# Fitting a helical minibinder to a J domain-containing protein

A surface crowded with charged side chains poses a chemical problem: a binder must displace water from these groups and offer suitable partners in return, while also fitting the nonpolar residues among them. The site considered here, on a J domain-containing protein from Ceratobasidiaceae, is such a mixture, laid out mostly on helices.

Target sequence: MSMLRLRSLVRPRRVVSLTSPRLYSTLPTTCPSCGKPLPTRLPICPACSNIAPLPSTTSYYELFDLPENSYKIDTKDLRNRFLKTQRLTHPDAWSAKPEKDKAAAATYSSFVNKGYETLKSPLKRAEYLLSLRGTETGETDSLEDKHFIMEIMDMRENAEVAETREDLESLLEENSEQVQNEIDTISKAFESGYFTTAKEASVRLKYRLGVEDSINARLRDM

Starting minibinder, 88 residues: MTLEELKVLLAEDIADLKGLLADVAALPPEGDSEDDLEAVESAKEFIAIFENEEFTPKGYLEVVVSDAEDFISDMRRIRAARRRRERQ

Folding the sequences together gives this model.
Amino acid sequence: MSMLRLRSLVRPRRVVSLTSPRLYSTLPTTCPSCGKPLPTRLPICPACSNIAPLPSTTSYYELFDLPENSYKIDTKDLRNRFLKTQRLTHPDAWSAKPEKDKAAAATYSSFVNKGYETLKSPLKRAEYLLSLRGTETGETDSLEDKHFIMEIMDMRENAEVAETREDLESLLEENSEQVQNEIDTISKAFESGYFTTAKEASVRLKYRLGVEDSINARLRDM
Amino acid sequence: MTLEELKVLLAEDIADLKGLLADVAALPPEGDSEDDLEAVESAKEFIAIFENEEFTPKGYLEVVVSDAEDFISDMRRIRAARRRRERQ
């Protein structure tokens, strides 16, 4: 029994006239020296010790093989990808190699470290994604919410004058709720393409993290 | 900071994190977010991986110390939240 829907296949076909072959990725998936698959997007082959140039335009998302430019990241997964990638540059792997190769491995280690430090931080991640979109228009210095600024100043003063650990822990909990609220705002803004909103929330998050640092410094000294 | 200073700092941070986790484990988890419950488990996994791991590159050790301090901050916050709920 055939469906009437099958007889009337009039749906327009999608025209794919601008699709270029994606066979020429900018990051190799196989070793150019021995042909074996590379275990990470870092151009280091553990099978033959080949170490190749990395394009200067490589994003941290490309480096860690993460979904393109997503603000949401599973931080446990990110840490596992970081550890896997970092071990390719471990000095034990390069101790018997020429100094040029040791220097290249050290350079890649620094790049991998910087990528991880950036993506694991909700604030640095947001700033990184905004920079990729070219939305760094000086508005970071122009937060005009007087009520917000006064709230920040009050929180800093309360953290400075607090006399007990319990008072500092209460401030920490209050501030942490606001930190999470700003992270949620940033996440929703990136999902919706509201990059000005994401930037403003990132500035507020930076202030809240400064308050957190002040509280933690007091707690460490008690 | 020198490589040896970073190793000492990591050892101190691991010890601090263990103490915080013991305090957290003694408190009821009811009311924690899913993210906070995962943070507790991730802190345990971190200790298991890095307590006895030998680190040679200074830059790598700096990242590991940074992670330890992030976990310490998370465990302090979770401990505070659990203590507040228990006092009610």

All structures and outcomes here are computed, with each verdict resting on a predicted interface score and not on an experiment. Each candidate is made from, and compared with, the baseline, meaning the best design so far.

## 1. Phe50His

Phe50, in the binder's second helix, only grazes target Leu83. With histidine in its place, the candidate is far superior by the score and becomes the baseline.

His50 hydrogen bonds to target Arg79, which now rests against binder Phe46 instead of binder Phe71. The likely advantage is that histidine keeps a flat ring while adding a nitrogen that can accept a hydrogen bond from arginine.

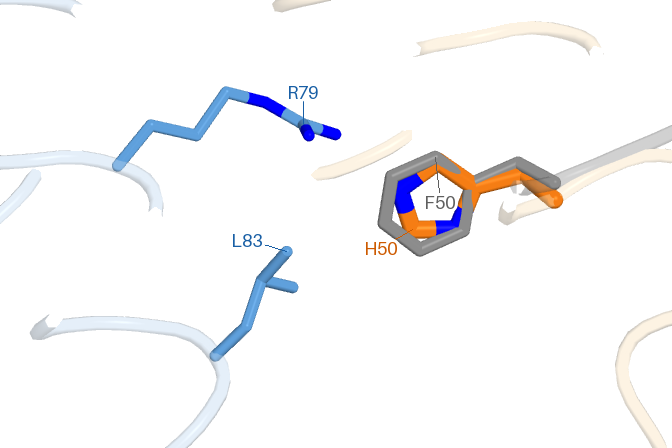
Phe50His beside target Arg79 and Leu83, with the old side chain gray, the new one orange and target residues blue. The close-ups each come from a single predicted structure, whose polar contacts are dashed; only those that persist from model to model count as bonds in the text.

## 2. Pro57Asp and Arg84Ser

Binder Pro57, in a loop, lies against target Pro91, while Arg84, in the binder's third helix, forms a salt bridge with target Glu173. The pair outperforms the baseline in silico, and both mutations are carried forward.

Asp57 still meets Pro91, and Ser84 hydrogen bonds to Glu173. Binder Arg76 gains packing against target Leu219, which may help, although binder Arg79 now sits near the similarly charged target Arg165. Neither mutation can be credited alone.

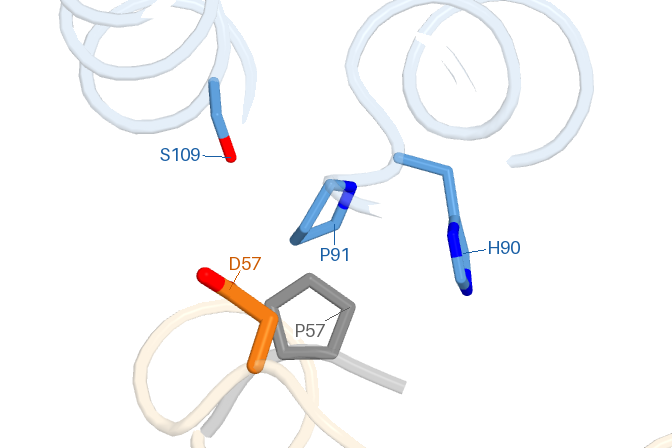
Pro57Asp with target His90, Pro91 and Ser109.

## 3. Phe46Asp and Val63Tyr

Binder Phe46 leans on target Arg79, and Val63, in the third helix, nestles among target Phe82, Asn113, Tyr116 and Glu117. This combination is computed to be strongly unfavorable, so the baseline stays.

The binder cannot be placed reliably, leaving no new contacts to interpret. Tyrosine may be too large for the valine's niche, though losing the Phe46 ring could also contribute.

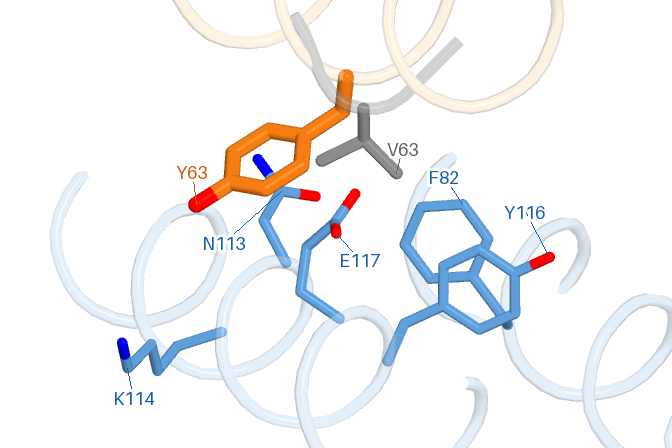
Val63Tyr with target Phe82, Asn113, Lys114, Tyr116 and Glu117.

## 4. Asp70Gln

Asp70, in the binder's third helix, pairs with the charge of target Lys120. Glutamine scores about the same and is not adopted.

Gln70 finds no lasting partner. The salt bridge seems dispensable, perhaps because binder Ser66 and Asp67 also engage that lysine.

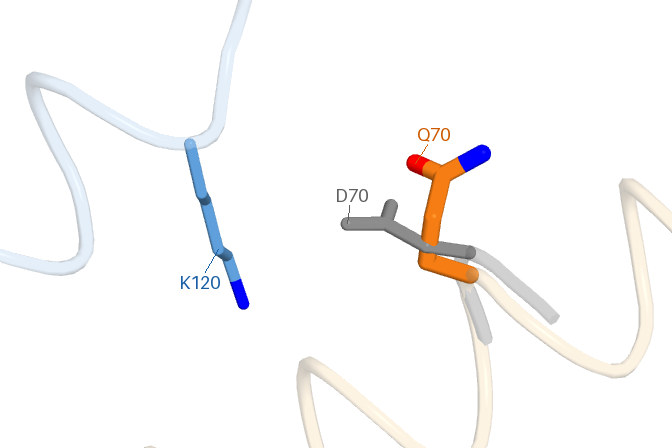
Asp70Gln with target Lys120.

## 5. Glu45Leu and Arg79Met

Glu45, in the binder's second helix, forms a salt bridge with target Lys76. Binder Arg79 forms another with target Glu169, close to target Arg165. Replacing both is neutral in silico, and the baseline is retained.

The binder docks differently, with Leu45 against target Leu83 and Arg87 and with Met79 making no stable contact. New packing may offset the lost charge pairs.

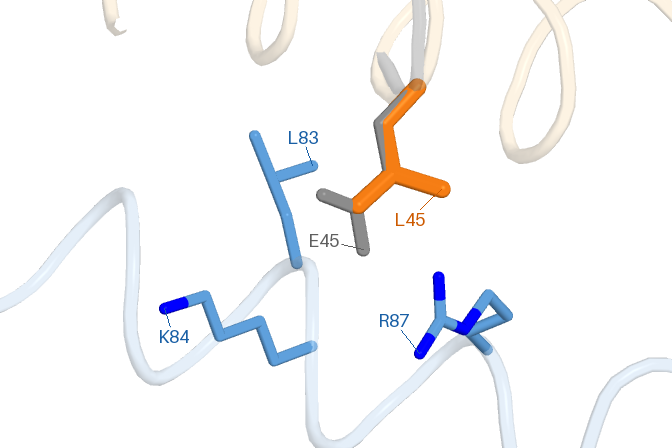
Glu45Leu with target Leu83, Lys84 and Arg87, the old binder overlaid on the new pose.

## 6. Val63His

Binder Val63 fills the space between target Phe82, Asn113, Tyr116 and Glu117. Histidine here underperforms by a wide margin in silico and is dropped.

The binder shifts, and His63 lies against target Glu117 and Lys120, away from the aromatic rings. Hydrogen bonds from binder Ser73 to target Glu212 and from binder Ser84 to target Glu173 disappear. This single mutation suggests that the niche needs a compact nonpolar group, consistent with the tyrosine candidate.

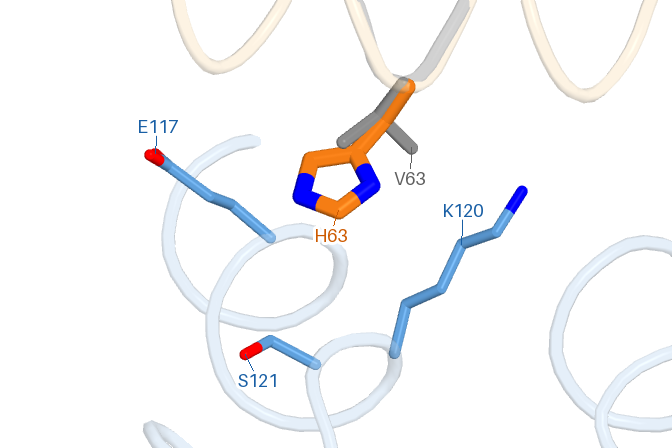
Val63His with target Glu117, Lys120 and Ser121, the old binder overlaid on the new pose.

## 7. Tyr60Gln and Arg83Ile

On the binder's third helix, Tyr60 covers target Phe82, Leu83 and Gln86, while Arg83 forms a salt bridge with target Glu169 near target Arg165. The candidate is inferior by the score and is set aside.

Gln60 only brushes target His90 and Asn113, and Ile83 scarcely reaches Glu169. Target Glu117 gains a hydrogen bond from binder Ser66 but loses contact with binder Val63. Lost aromatic packing, the lost salt bridge or both could be responsible.

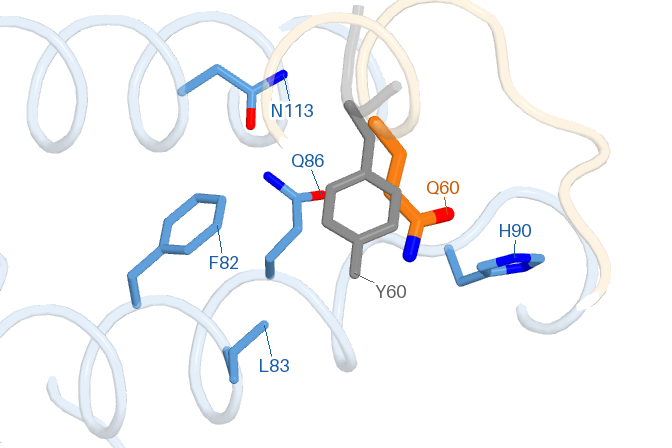
Tyr60Gln with target Phe82, Leu83, Gln86, His90 and Asn113.

## 8. Arg79Asn

Binder Arg79, on the third helix, lies near both the negative target Glu169 and the positive target Arg165. Asparagine leaves the score essentially level, and the baseline stands.

Asn79 makes only faint contact with Glu169, while binder Arg76 gains packing against target Arg220. Removing an attraction and a repulsion together may roughly cancel out.

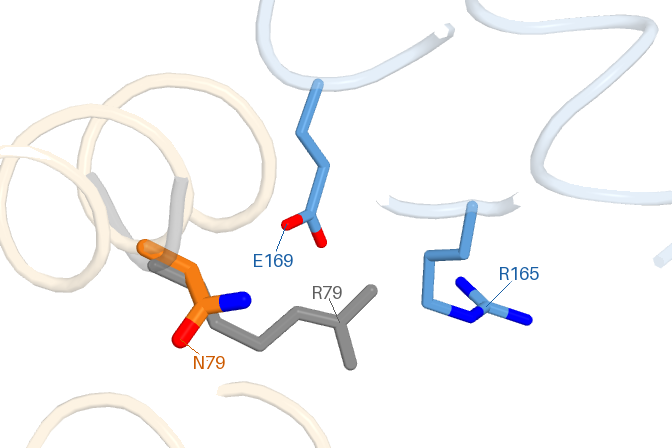
Binder Arg79Asn with target Arg165 and Glu169.

## 9. Gly59Glu and Arg83His

Gly59, early in the binder's third helix, lightly touches target Asn113, and binder Arg83 pairs with target Glu169. The computed result is a near tie, so neither mutation is kept.

Glu59 hydrogen bonds to target Ser110, and His83 to Glu169. These bonds, with less repulsion from target Arg165, may compensate for the missing salt bridge.

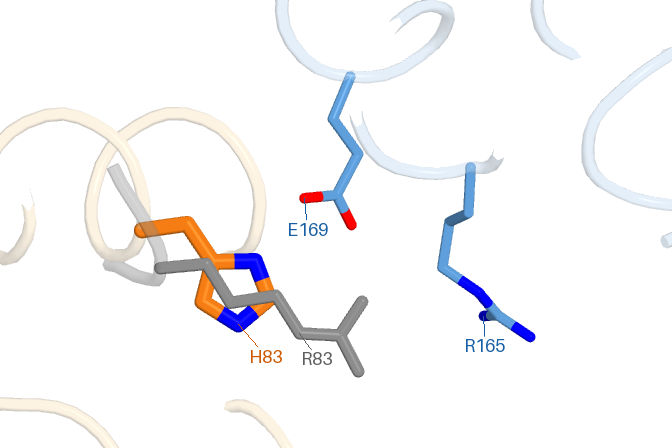
Arg83His with target Arg165 and Glu169.

## 10. Gly59Leu and Arg77Ser

Binder Gly59 has little contact beyond a touch of target Asn113. Farther along the helix, Arg77 rests on target Ser176. By the score, this candidate is far inferior, and it is discarded.

In a different binding orientation, Leu59 occupies the niche that held binder Val63, among target Phe82, Asn113, Tyr116 and Glu117. Ser77 has no steady partner. Since glutamate at 59 is tolerated in candidate 9, leucine's hydrophobicity may be pulling the helix out of register, but Arg77Ser could share the blame.

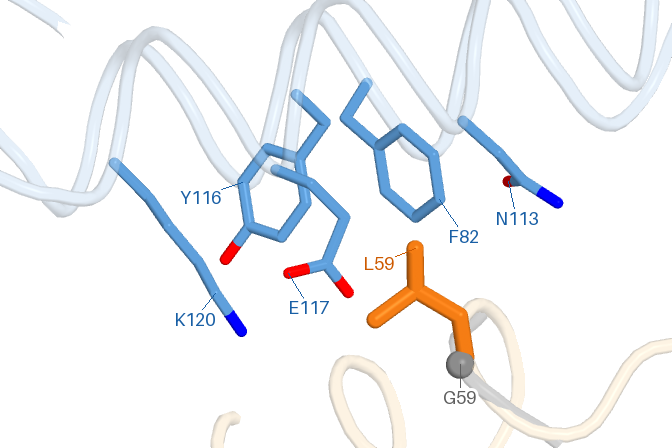
Gly59Leu with target Phe82, Asn113, Tyr116, Glu117 and Lys120, the old binder overlaid on the new pose.

## 11. Arg77Tyr

Here binder Arg77, with its contact to target Ser176, is changed alone. Tyrosine performs on a par with it in silico and is not retained.

Tyr77 spreads across target Arg5, Leu172, Glu173 and Ser176, but binder Ser73 loses its hydrogen bond to target Glu212. The gain and loss may balance.

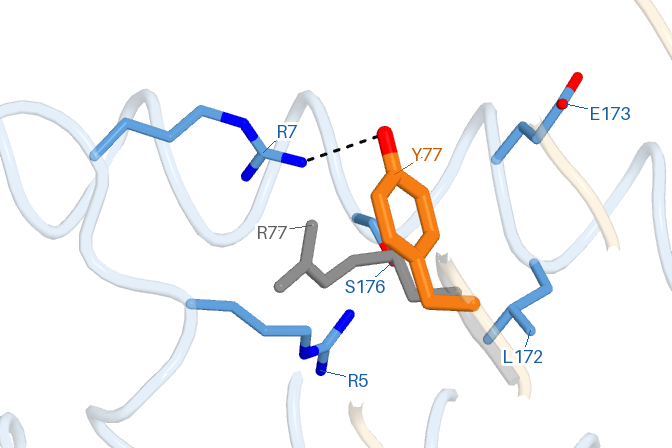
Arg77Tyr with target Arg5, Arg7, Leu172, Glu173 and Ser176.

## 12. Phe71Pro and Ala80Met

Within the binder's third helix, Phe71 skims target Arg79 and Ala80 sits against target Glu169. The double mutation is computed to be unfavorable and goes no further.

Pro71 has no consistent contact, while Met80 stays on Glu169. As the binder shifts, its Ile49 meets target Leu83 and its Asp57 bonds to target Ser109, but its Ser66 and Ser73 lose hydrogen bonds to target Lys120 and Glu212, respectively. Proline, which interrupts helical backbone bonding, is a plausible but unisolated cause.

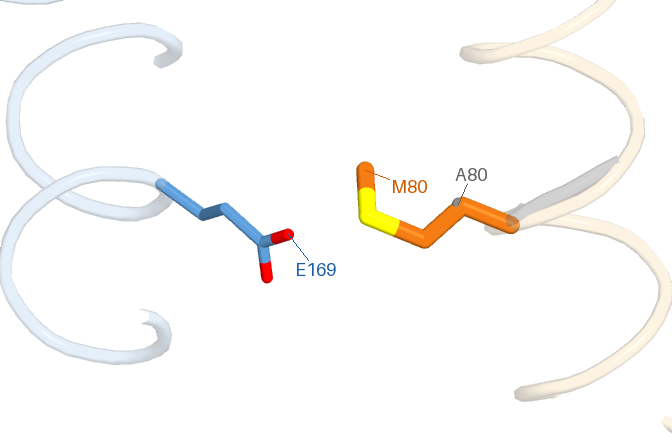
Ala80Met with target Glu169, the old binder overlaid on the new pose.

## 13. Glu38Gln

Glu38, in the binder's second helix, contacts target Lys76 near the negative target Asp74. Removing its charge makes little computed difference, so glutamate remains.

Gln38 hardly reaches Lys76. Any relief from repulsion may be paid for by weaker contact with the lysine.

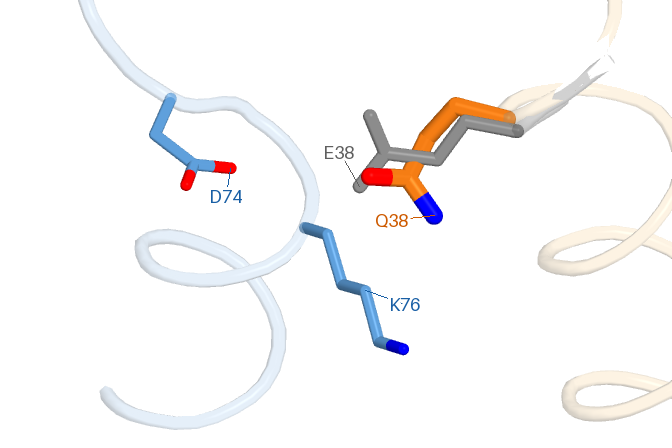
Glu38Gln with target Asp74 and Lys76.

## 14. His50Leu and Asp57Leu

Binder His50 hydrogen bonds to target Arg79, and binder Asp57 adjoins target Pro91. The two leucines underperform severely in silico and are rejected.

Leu57 preserves the proline contact, whereas Leu50 has no regular partner, and binder Ser73 loses its bond to target Asn216. Given candidate 1, the missing histidine bond is the likeliest explanation, although a cost at position 57 cannot be excluded.

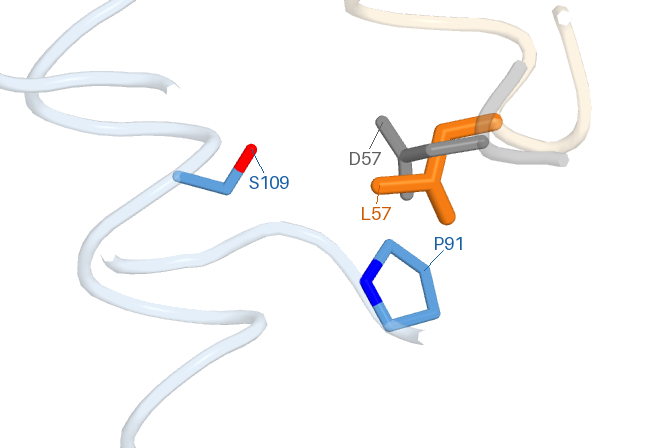
Asp57Leu with target Pro91 and Ser109.

## 15. Ala81His

Ala81, late in the binder's third helix, is just within reach of target Glu173. Histidine roughly matches the baseline by the score and is not taken up.

His81 both lies against Glu173 and hydrogen bonds to it. The contacts do not explain why this brings no gain.

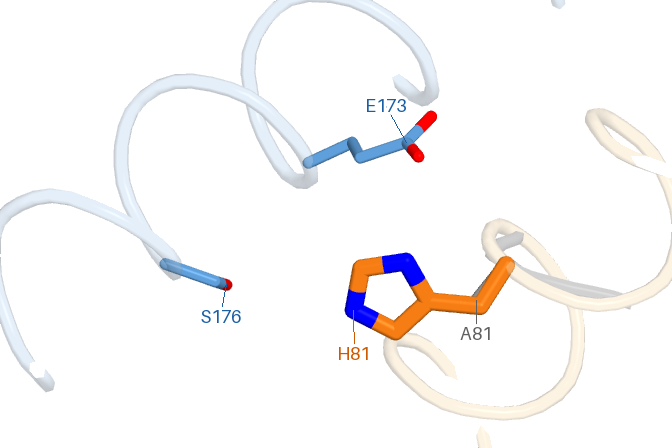
Ala81His with target Glu173 and Ser176.

## 16. Phe46Gln and Ser73Thr

Binder Phe46 lies along target Arg79, and Ser73, in the third helix, hydrogen bonds to target Glu212 and Asn216. The pair is computed to be neutral, leaving the baseline in place.

Gln46 barely meets that arginine, and Thr73 rests on Glu212 without either hydrogen bond. A new bond from binder Ser66 to target Glu117 may make up some of the loss.

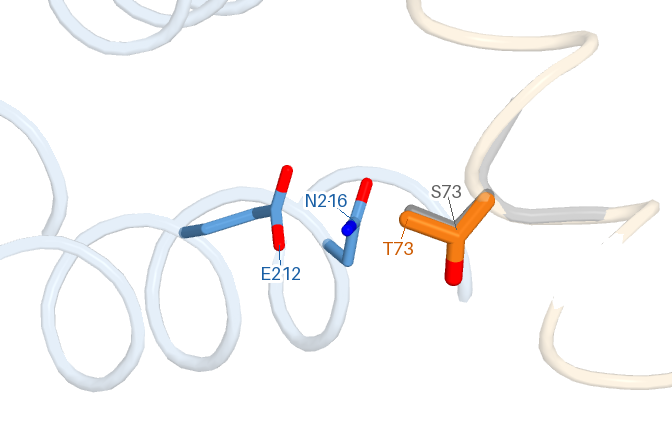
Ser73Thr with target Glu212 and Asn216.

## 17. Asp67Glu and Arg79Tyr

Asp67, in the binder's third helix, contacts and hydrogen bonds to target Tyr116 and forms a salt bridge with target Lys120. Binder Arg79 pairs with target Glu169. This candidate underperforms in silico, and the baseline holds.

Glu67 keeps its Tyr116 contacts but switches its salt bridge to target Arg79, while binder Tyr79 lies against Glu169. Because other replacements at binder position 79 are tolerated, suspicion falls on the longer acid, though tyrosine is not tested alone.

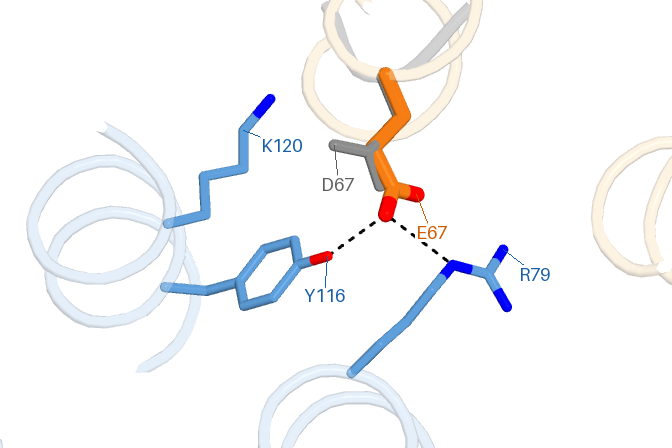
Asp67Glu with target Arg79, Tyr116 and Lys120.

## 18. Glu45Asp and Tyr60Lys

Binder Glu45 pairs with target Lys76, and binder Tyr60 lies across target Phe82, Leu83 and Gln86. Together the mutations are computed to be highly unfavorable, and neither is kept.

The binder adopts another orientation, with Asp45 forming a salt bridge to target Arg87 and Lys60 merely grazing target Asn113 and Glu117. As in candidate 7, losing the aromatic ring is a likely cause, with the accompanying mutation leaving some doubt.

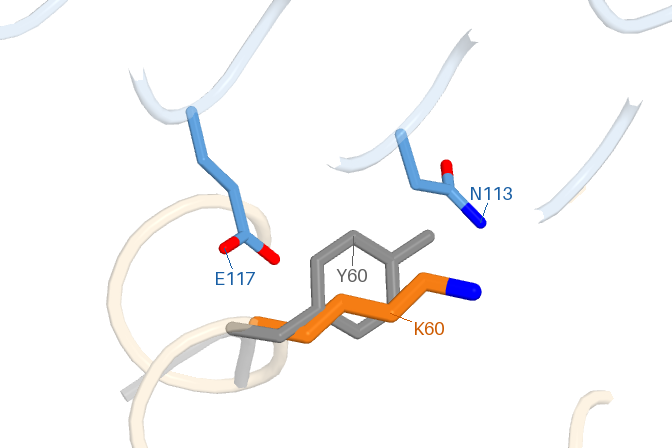
Tyr60Lys with target Asn113 and Glu117, the old binder overlaid on the new pose.

## The resulting design and what the target wants

The best design is candidate 2, carrying Phe50His, Pro57Asp and Arg84Ser. It is far superior to the start by the score, and its interface is predicted with confidence.

Final sequence: MTLEELKVLLAEDIADLKGLLADVAALPPEGDSEDDLEAVESAKEFIAIHENEEFTDKGYLEVVVSDAEDFISDMRRIRAARRSRERQ

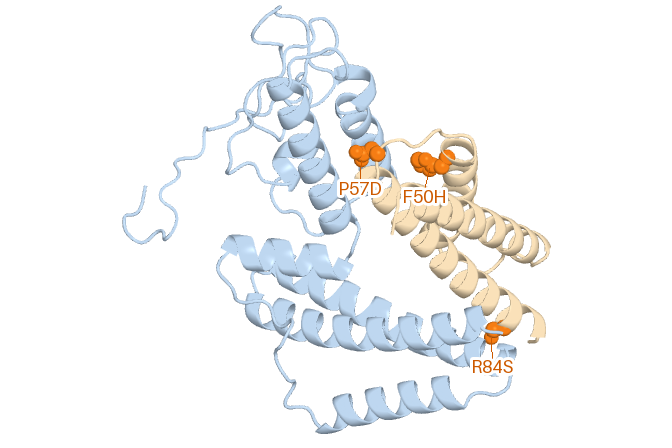
The whole final complex, with the target pale blue, the binder pale orange and the side chains changed by Phe50His, Pro57Asp and Arg84Ser as orange spheres.

The predictions most clearly favor a hydrogen-bonding histidine at binder position 50, facing target Arg79, and a compact nonpolar valine at 63, against target Phe82 and Tyr116. Paired mutations give less direct support for an aromatic ring at 60, over target Phe82 and Leu83, and a short acid at 67, linking target Tyr116 and Lys120. Binder Asp57 and Ser84 are favored together.

Binder positions 38, 70, 77, 79 and 81 each accept a single substitution with little computed effect, even where it adds contacts. The predictions argue against bulky polar rings at 63 and purely nonpolar residues at 50. More tentatively, they also disfavor flexible polar chains at 60, a competing hydrophobic group at 59 and proline within the third helix.